Side-chain replacements in a minibinder against a GrpB family protein

Target, a GrpB family protein: MPFPDEVAPVRVVPARAGWAAEGSELVASLDRALGPLAVAVDHIGSTSVPGLPAKDCLDAMVRASDLDGVADRLVALGYRLRPEPWNAEDVTWGEAWPKRVLAPAVGARRCNVHVRLPGSGSARYALLFRDYLRADAEARDAWGRFKLRLAASVPDIAGYGQIKQPATEVLMRGAEGWATRVGWTENRSEG

Starting binder: MSKEEILNKIIHKLVNGLLAAGLPEDLDVLMALAMAMHEVREDPKIKTPEDIAKVIVKQAKKYLPEEEYKKYKKKILDVLEEAIKEVKQ

This is the structural model for those sequences.
């Protein structure tokens, strides 16, 4: 559930060149704020993939062993913890992994900050999504076309998310195949 | 085996059998699979591998152009049959 200030129509826009710099700035800001609490901070999601249409909303991931400590630190800095039970857990390939998700302060740059355990299936999944689509231009372009078609085909945000989620799982079957073929691992992700 | 585990195995086998690298050049297949996964997860009456396969076929028929569905129907059914066998043992 979005906070009241975040409510907007679903809008997938063409890739913006500025997303890379904005993502790097967000990652650097989180890295400074968290210090040794964070094992790693990464720009993830669609805005981390050059050339991919996306919602104009950054995604960053913090890998950390102390999920609540990270969440508490970010809340103290003005981030808002998303309270819904589905924001405390990822189900990835049928396994549940704890997480925290934080929204920015009112008026700050639109983003989601995902806090996940290092080595968890959900942390790996997020990095694999990014690295796969960075490496495979055909997959990237087709995924962009799919998101644009889906956004035009459903009446609201709920319908969009409900279909995009299983579609992502289908995409990620291809990503897992790619990972095996090229020897990709979470520790060798390109940042 | 849970319904979620059964669904994941069927989708995995189907993707490998029909879609190299997972997608994106066939938006109709992606839409059909996404709609099928959504329906299976939302309806508690859908329980068995055979029930899941029926949903997948229904959505394929709905989302693939008629000519394309007719052309690939046998392959879709063959892959689903293999997937059901693997899920059951």
């Amino acid at each position: 559930m979005p906070f009241p200030d975040e409510v907007a129509p679903v809008r997938v826009v063409p890739a913006r060149a500025g997303w890379a710099a904005e993502g790097s700035e967000l990652v650097a800001s989180l890295d400074r704020a968290l210090g040794p609490l964070a094992v790693a901070v990464d720009h993830i999601g669609s805005t981390s993939v050059p050339g991919l249409p996306a919602k104009d909303c950054l995604d960053a991931m913090v890998r950390a062993s102390d999920l609540d400590g990270v969440a508490d630190r970010l809340v103290a800095l003005g981030y808002r913890l998303r309270p819904e039970p589905w924001n405390a857990e990822d189900v990835t390939w049928g396994e549940a992994w704890p997480k925290r998700v934080l929204a920015p302060a009112v008026g700050a740059r639109r983003c989601n900050v995902h806090v996940r355990l290092p080595g968890s299936g959900s942390a790996r999944y997020a990095l694999l999504f990014r690295d796969y689509l960075r490496a495979d231009a055909e997959a990237r372009d087709a995924w962009g076309r799919f998101k644009l078609r889906l956004a035009a085909s459903v009446p609201d945000i709920a319908g969009y998310g409900q279909i995009k989620q299983p579609a992502t799982e289908v995409l990620m079957r291809g990503a897992e195949g790619w990972a095996t073929r090229v020897g990709w691992t979470e520790n060798r992700s390109e940042g | 085996m849970s319904k979620e585990e059964i669904l994941n195995k069927i989708i995995h086998k189907l993707v490998n059998g029909l879609l190299a690298a997972g997608l994106p050049e066939d938006l109709d297949v992606l839409m059909a699979l996404a709609m099928a996964m959504h329906e299976v997860r939302e309806d508690p009456k859908i329980k068995t591998p055979e029930d899941i396969a029926k949903v997948i076929v229904k959505q394929a028929k709905k989302y693939l152009p008629e000519e394309e569905y007719k052309k690939y129907k046998k392959k879709i059914l063959d892959v689903l049959e293999e997937a059901i066998k693997e899920v059951k043992q």

All structures and binding outcomes here were computed, and none was measured.

1. I called G22H a predicted winner for binding the target, relative to the starting design. The binder's G22, in the loop between helices 1 and 2, had made no lasting contact. Histidine only grazed target Y132, while the neighboring binder residue L23 came to rest against target A142. Replacing a flexible glycine may have helped settle the loop against the target. The G22H design became the baseline.

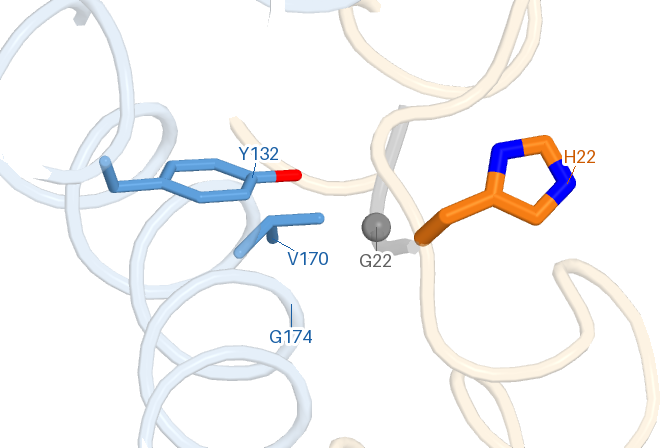
G22H beside target Y132, V170 and G174, with the old side chain in gray, the new one in orange and target residues in blue. Here and below, any dashes link polar atoms that lie close in one sampled model; a bond that most other predictions lack is treated as absent in the text.

2. The predicted effect of M35K on binding went down as strongly unfavorable. In binder helix 2, M35 had lain against target I163. With lysine there, the binder could not be placed reliably, so no new contacts could be read. A charged amine probably made a poor partner for the hydrocarbon side chain of isoleucine. The baseline kept M35.

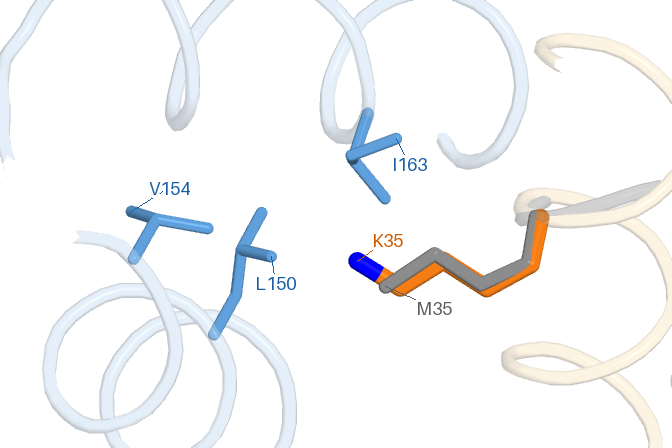
M35K, with the variant laid onto the earlier design's pose, near target L150, V154 and I163.

3. According to the prediction, D28E made the binder far worse at holding the target. D28, in binder helix 2, had formed a salt bridge with target R149. Glutamate, equally charged but one methylene longer, found no steady partner, and the binder shifted. Its I11, N16 and M35 gained contacts with target P166, R173 and S153, respectively, while its V15 left target R173 and its L30 left target W143. Negative charge alone was apparently not enough to preserve the arrangement, and D28 stayed.

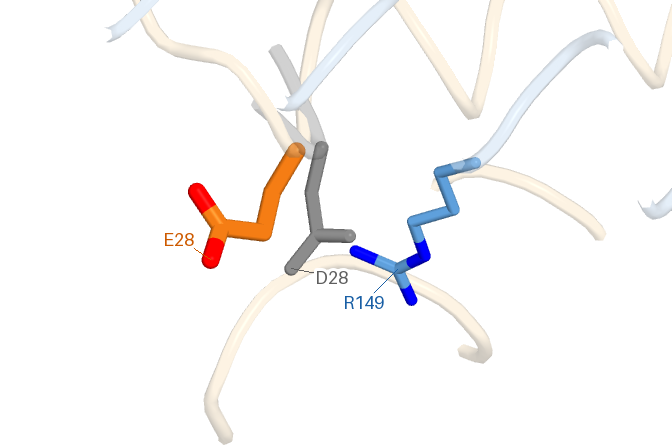
D28E shown with target R149.

4. Predicted affinity annotation (D28N): a large decline from the baseline. Asparagine kept roughly the size of aspartate but dropped the charge, and the salt bridge to target R149 dwindled to a glancing touch. Binder P24 gained packing against target E138 and A142, but binder L27 lost target R145 and binder M31 lost target L150. In this baseline, the bridge seemed to help seat the beginning of helix 2. The replacement was set aside.

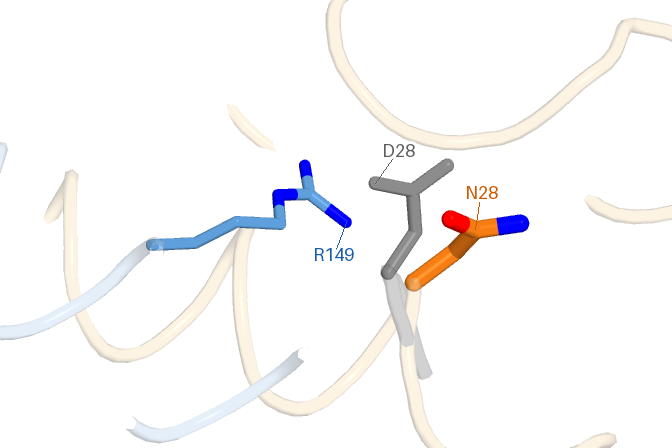
D28N shown with target R149.

5. I counted M37H a loser by a wide margin for predicted binding. M37, in binder helix 2, had rested on target P166 and E169, whereas histidine only brushed target I163 in a shifted pose. Binder L19 picked up target V170, and binder L27 picked up target A142 and W143, but binder V15 and L23 came away from target R173 and A142. A shorter, polar ring probably could not reproduce methionine's flexible packing. M37 was retained.

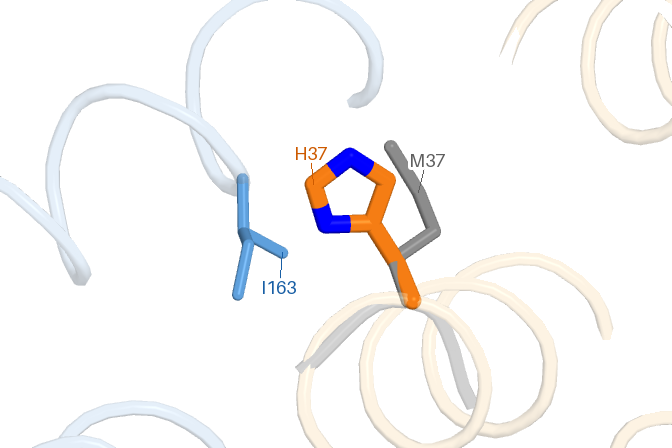
M37H near target I163, with the old binder laid onto the new pose.

6. The effect of L27A on modelled binding was favorable. Near the beginning of binder helix 2, alanine sat against target R145 and F146 just as leucine had. Binder E25 gained packing with target A139 and drew near the like-charged target D136, while binder L23 and L30 lost contact with target A142 and A167, respectively. The smaller side chain may have eased crowding, though the contacts did not clearly explain the gain. L27A joined G22H in the baseline.

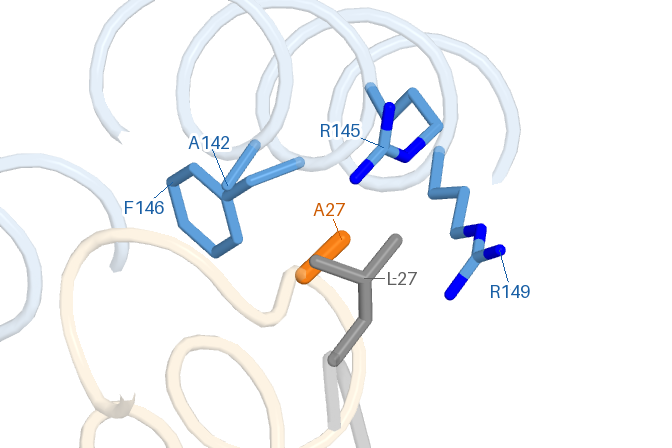
L27A among target A142, R145, F146 and R149.

7. By the prediction, L30I left the binder about as good at holding the target as before. L30, in binder helix 2, had nestled against target W143, F146 and V170. Isoleucine kept both aromatic partners and exchanged V170 for target A167. This nonpolar patch appeared to accept either branching pattern in a side chain of the same size. The baseline kept L30.

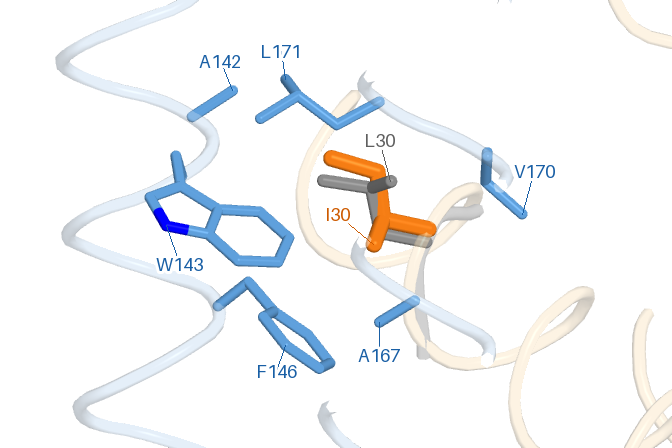
L30I among target A142, W143, F146, A167, V170 and L171.

8. Computed affinity annotation (H12Y with A27K): a steep decline from the baseline. H12, in binder helix 1, had both packed against and hydrogen-bonded to target R173. The pose moved, and tyrosine lay against target Q162 and P166 instead. Binder K27 left alanine's site on target R145 and F146, forming a salt bridge with target D136 and touching target E138 and A139. Binder V15 also lost target R173. Lysine may have been pushed from the target's arginines toward its acidic residues, but neither replacement was tested alone. Both were dropped.

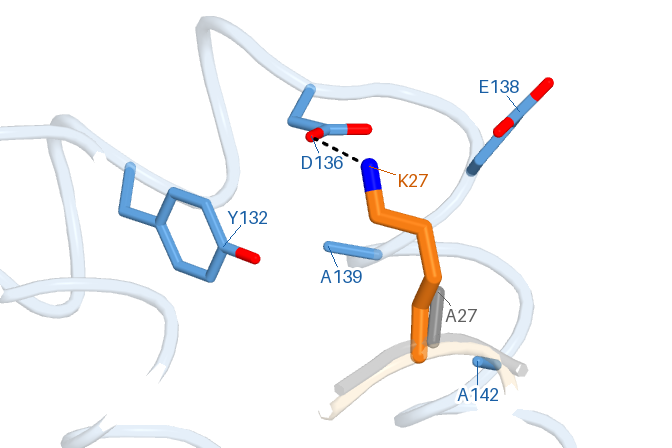
A27K near target Y132, D136, E138, A139 and A142, with the old binder laid onto the new pose.

9. I called E4D neutral for predicted binding. E4, in binder helix 1, had been close to the like-charged target E169, and the shorter aspartate made no persistent contact. Removing that pairing brought no evident benefit, which suggested that any repulsion there was weak. E4 remained in the baseline.

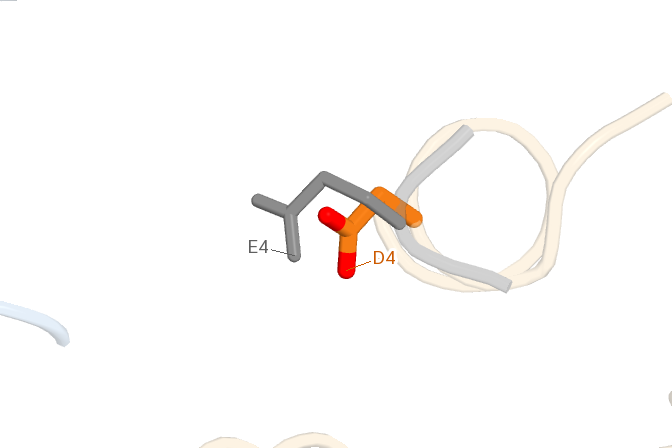
E4D, with no target residue close enough to be drawn.

10. The computed effect of R41K on binding was heavily unfavorable. R41, in binder helix 2, had formed a salt bridge with target E169, but lysine only skimmed target P166 and E169. Binder M37 also lost that glutamate, and binder A34 traded target P166 for F146. The charge was unchanged, so arginine's longer reach and its broad, hydrogen-bonding guanidinium group were the likely difference. R41 was kept.

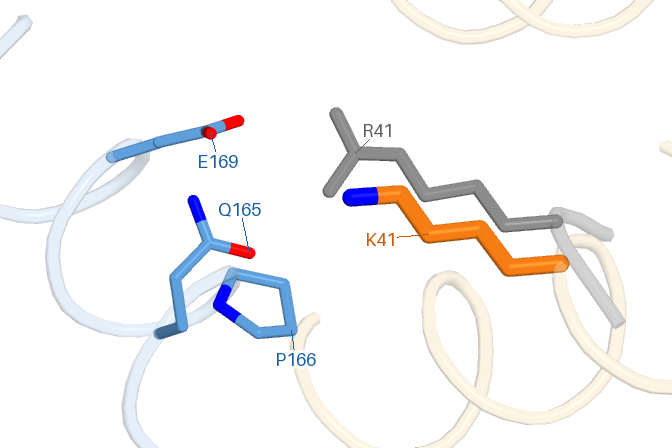
R41K beside target Q165, P166 and E169.

11. According to the prediction, A27D made the binder worse at holding the target. Aspartate preserved alanine's packing against target R145 and F146 and added salt bridges to target R145 and R149, so the contacts did not account for the decline. One possibility was that stripping water from a carboxylate held so near the backbone cost more than the bridges returned. The baseline kept A27.

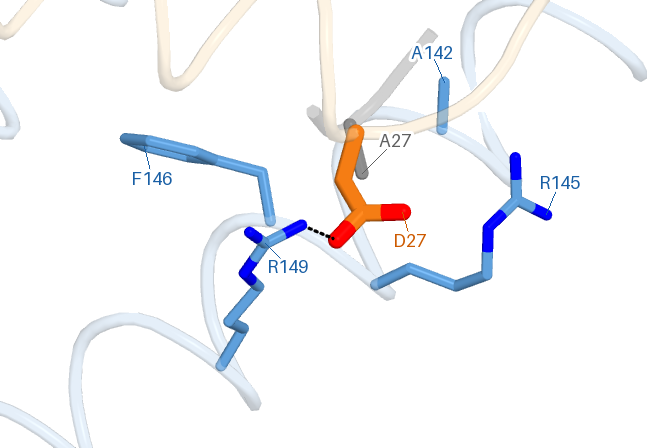
A27D among target A142, R145, F146 and R149.

12. Predicted affinity annotation (E25S): no real departure from the baseline. In the binder's loop, E25 had leaned on target E138 and A139, with its charge near those of target D136 and E138. Serine made only faint contact with target A142. Relief of repulsion and loss of packing may have roughly cancelled. The replacement was not carried forward.

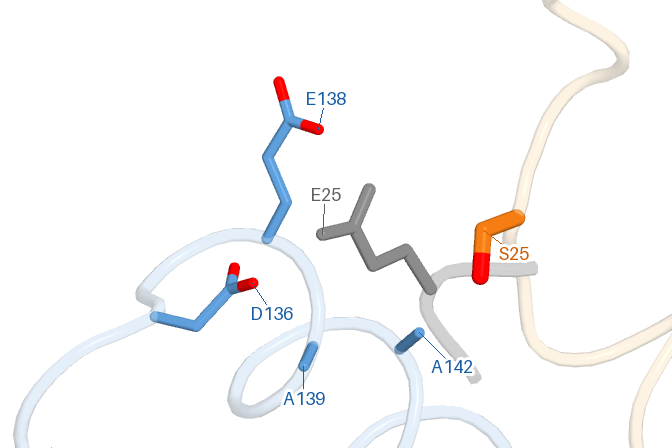
E25S near target D136, E138, A139 and A142.

13. I rated A27Y with M37W a heavy loser for modelled binding. The binder adopted a different pose. Its position 27 went from target R145 and F146 to A142, W143 and F146, and its position 37 went from target P166 and E169 to A158, G159, Q162 and I163. One or both aromatic side chains may have been too bulky for the earlier fit, but this step could not separate them. Neither was kept.

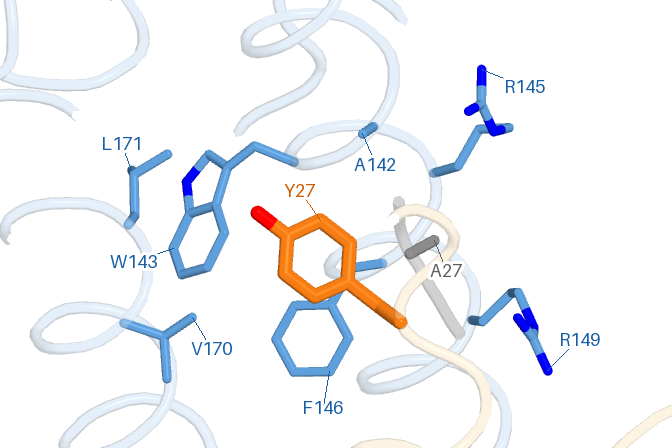
A27Y among target A142, W143, R145, F146, R149, V170 and L171.

14. The predicted effect of D28N, now made on the baseline carrying A27, was essentially null. Asparagine replaced the salt bridge to target R149 with a hydrogen bond to the same residue. In step 4, beside binder L27, it had scarcely reached that arginine and fared far worse. The need for a charge at binder position 28 therefore seemed to depend on its neighbor. D28 stayed.

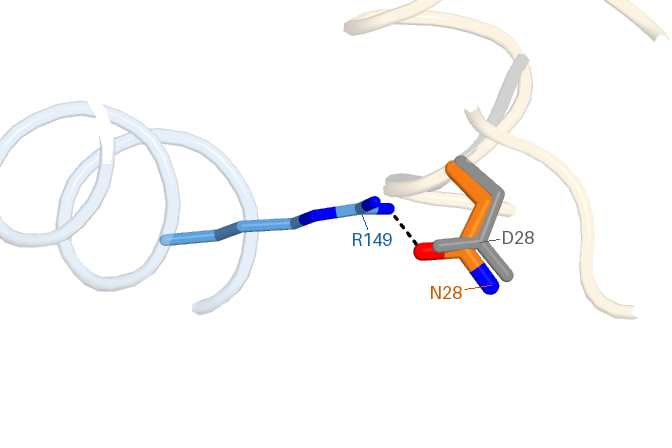
D28N beside target R149.

15. In the prediction, E25I with A27E made the binder better at holding the target. Isoleucine removed the binder loop's charge from beside target D136 and E138 and lightly touched target A142 and V170. Binder E27 kept the packing against target R145 and F146 and added a salt bridge to that arginine. Binder P24 and L30 gained target E138 and L171, respectively, while binder H12 lost its hydrogen bond to target R173. Glutamate's extra length may have placed the charge more comfortably than aspartate had, but the gain could be credited only to the pair. Both entered the baseline.

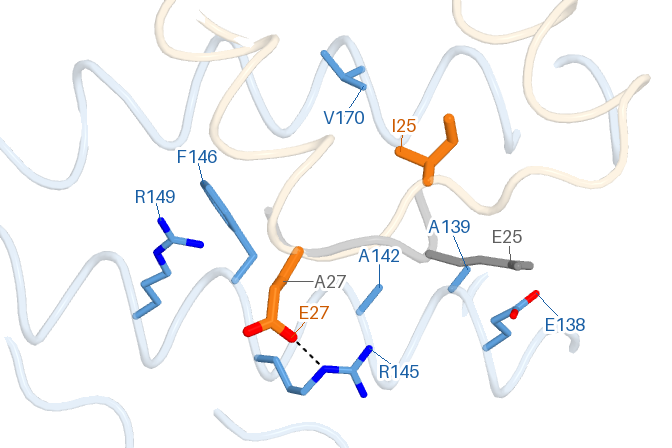
A27E and E25I with target E138, A139, A142, R145, F146, R149 and V170.

16. Modelled affinity annotation (D28Y with M35L): little or no departure from the baseline. In binder helix 2, tyrosine lay against target R149 in place of the salt bridge, and leucine took over methionine's contact with target I163. An aromatic ring can pair well with arginine, and leucine preserved the nonpolar character of its site, although opposing effects could not be excluded. Neither replacement was adopted.

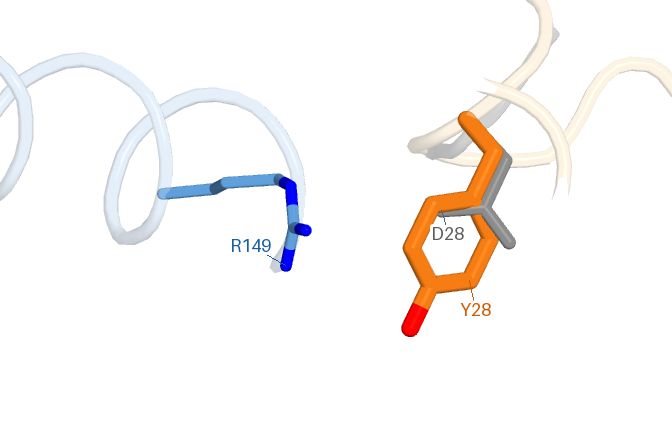
D28Y beside target R149.

The best design overall was the baseline from step 15, which differed from the start by G22H, E25I and L27E. Its predicted binding ranked far above that of the starting design, and its interface was modelled with confidence.

Final binder: MSKEEILNKIIHKLVNGLLAAHLPIDEDVLMALAMAMHEVREDPKIKTPEDIAKVIVKQAKKYLPEEEYKKYKKKILDVLEEAIKEVKQ

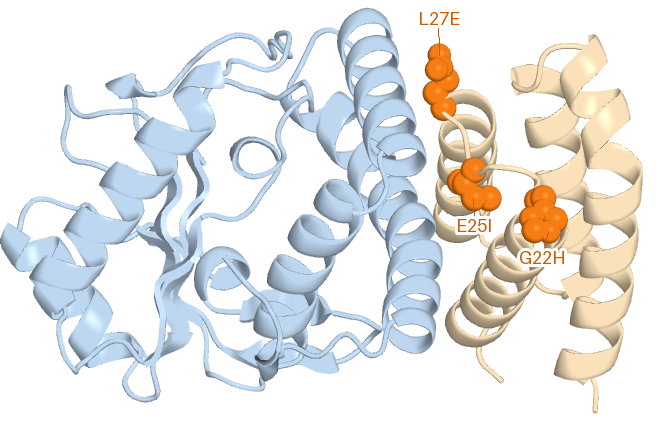
The whole final complex, with the target in pale blue, the binder in pale orange and side chains that differ from the start as orange spheres.

The predictions favored an interface carried by a largely nonpolar face of binder helix 2. Binder L30 covered target A142, W143, F146, V170 and L171, and isoleucine served about equally when tried. Binder M31 met target F146, R149 and L150, while binder L33 and A34 covered target V170, P166 and A167. Against target I163, binder position 35 suited methionine or leucine, with binder H38 alongside, and position 37 did best as methionine against target P166 and E169. From helix 1, binder H12 and V15 added packing on target R173.

Around that face, the predictions favored specific charge pairs: binder R41 with target E169, and binder E27, introduced together with I25, with target R145. Binder position 28 did well when it engaged target R149, through aspartate or, in suitable backgrounds, asparagine or tyrosine. In the binder's loop, histidine was preferred to glycine at position 22. The computed outcomes argued against the binder replacements M35K, M37H and A27D, against the pairs H12Y with A27K and A27Y with M37W, and against assuming that a swap preserving charge, such as D28E or R41K, would preserve a salt bridge.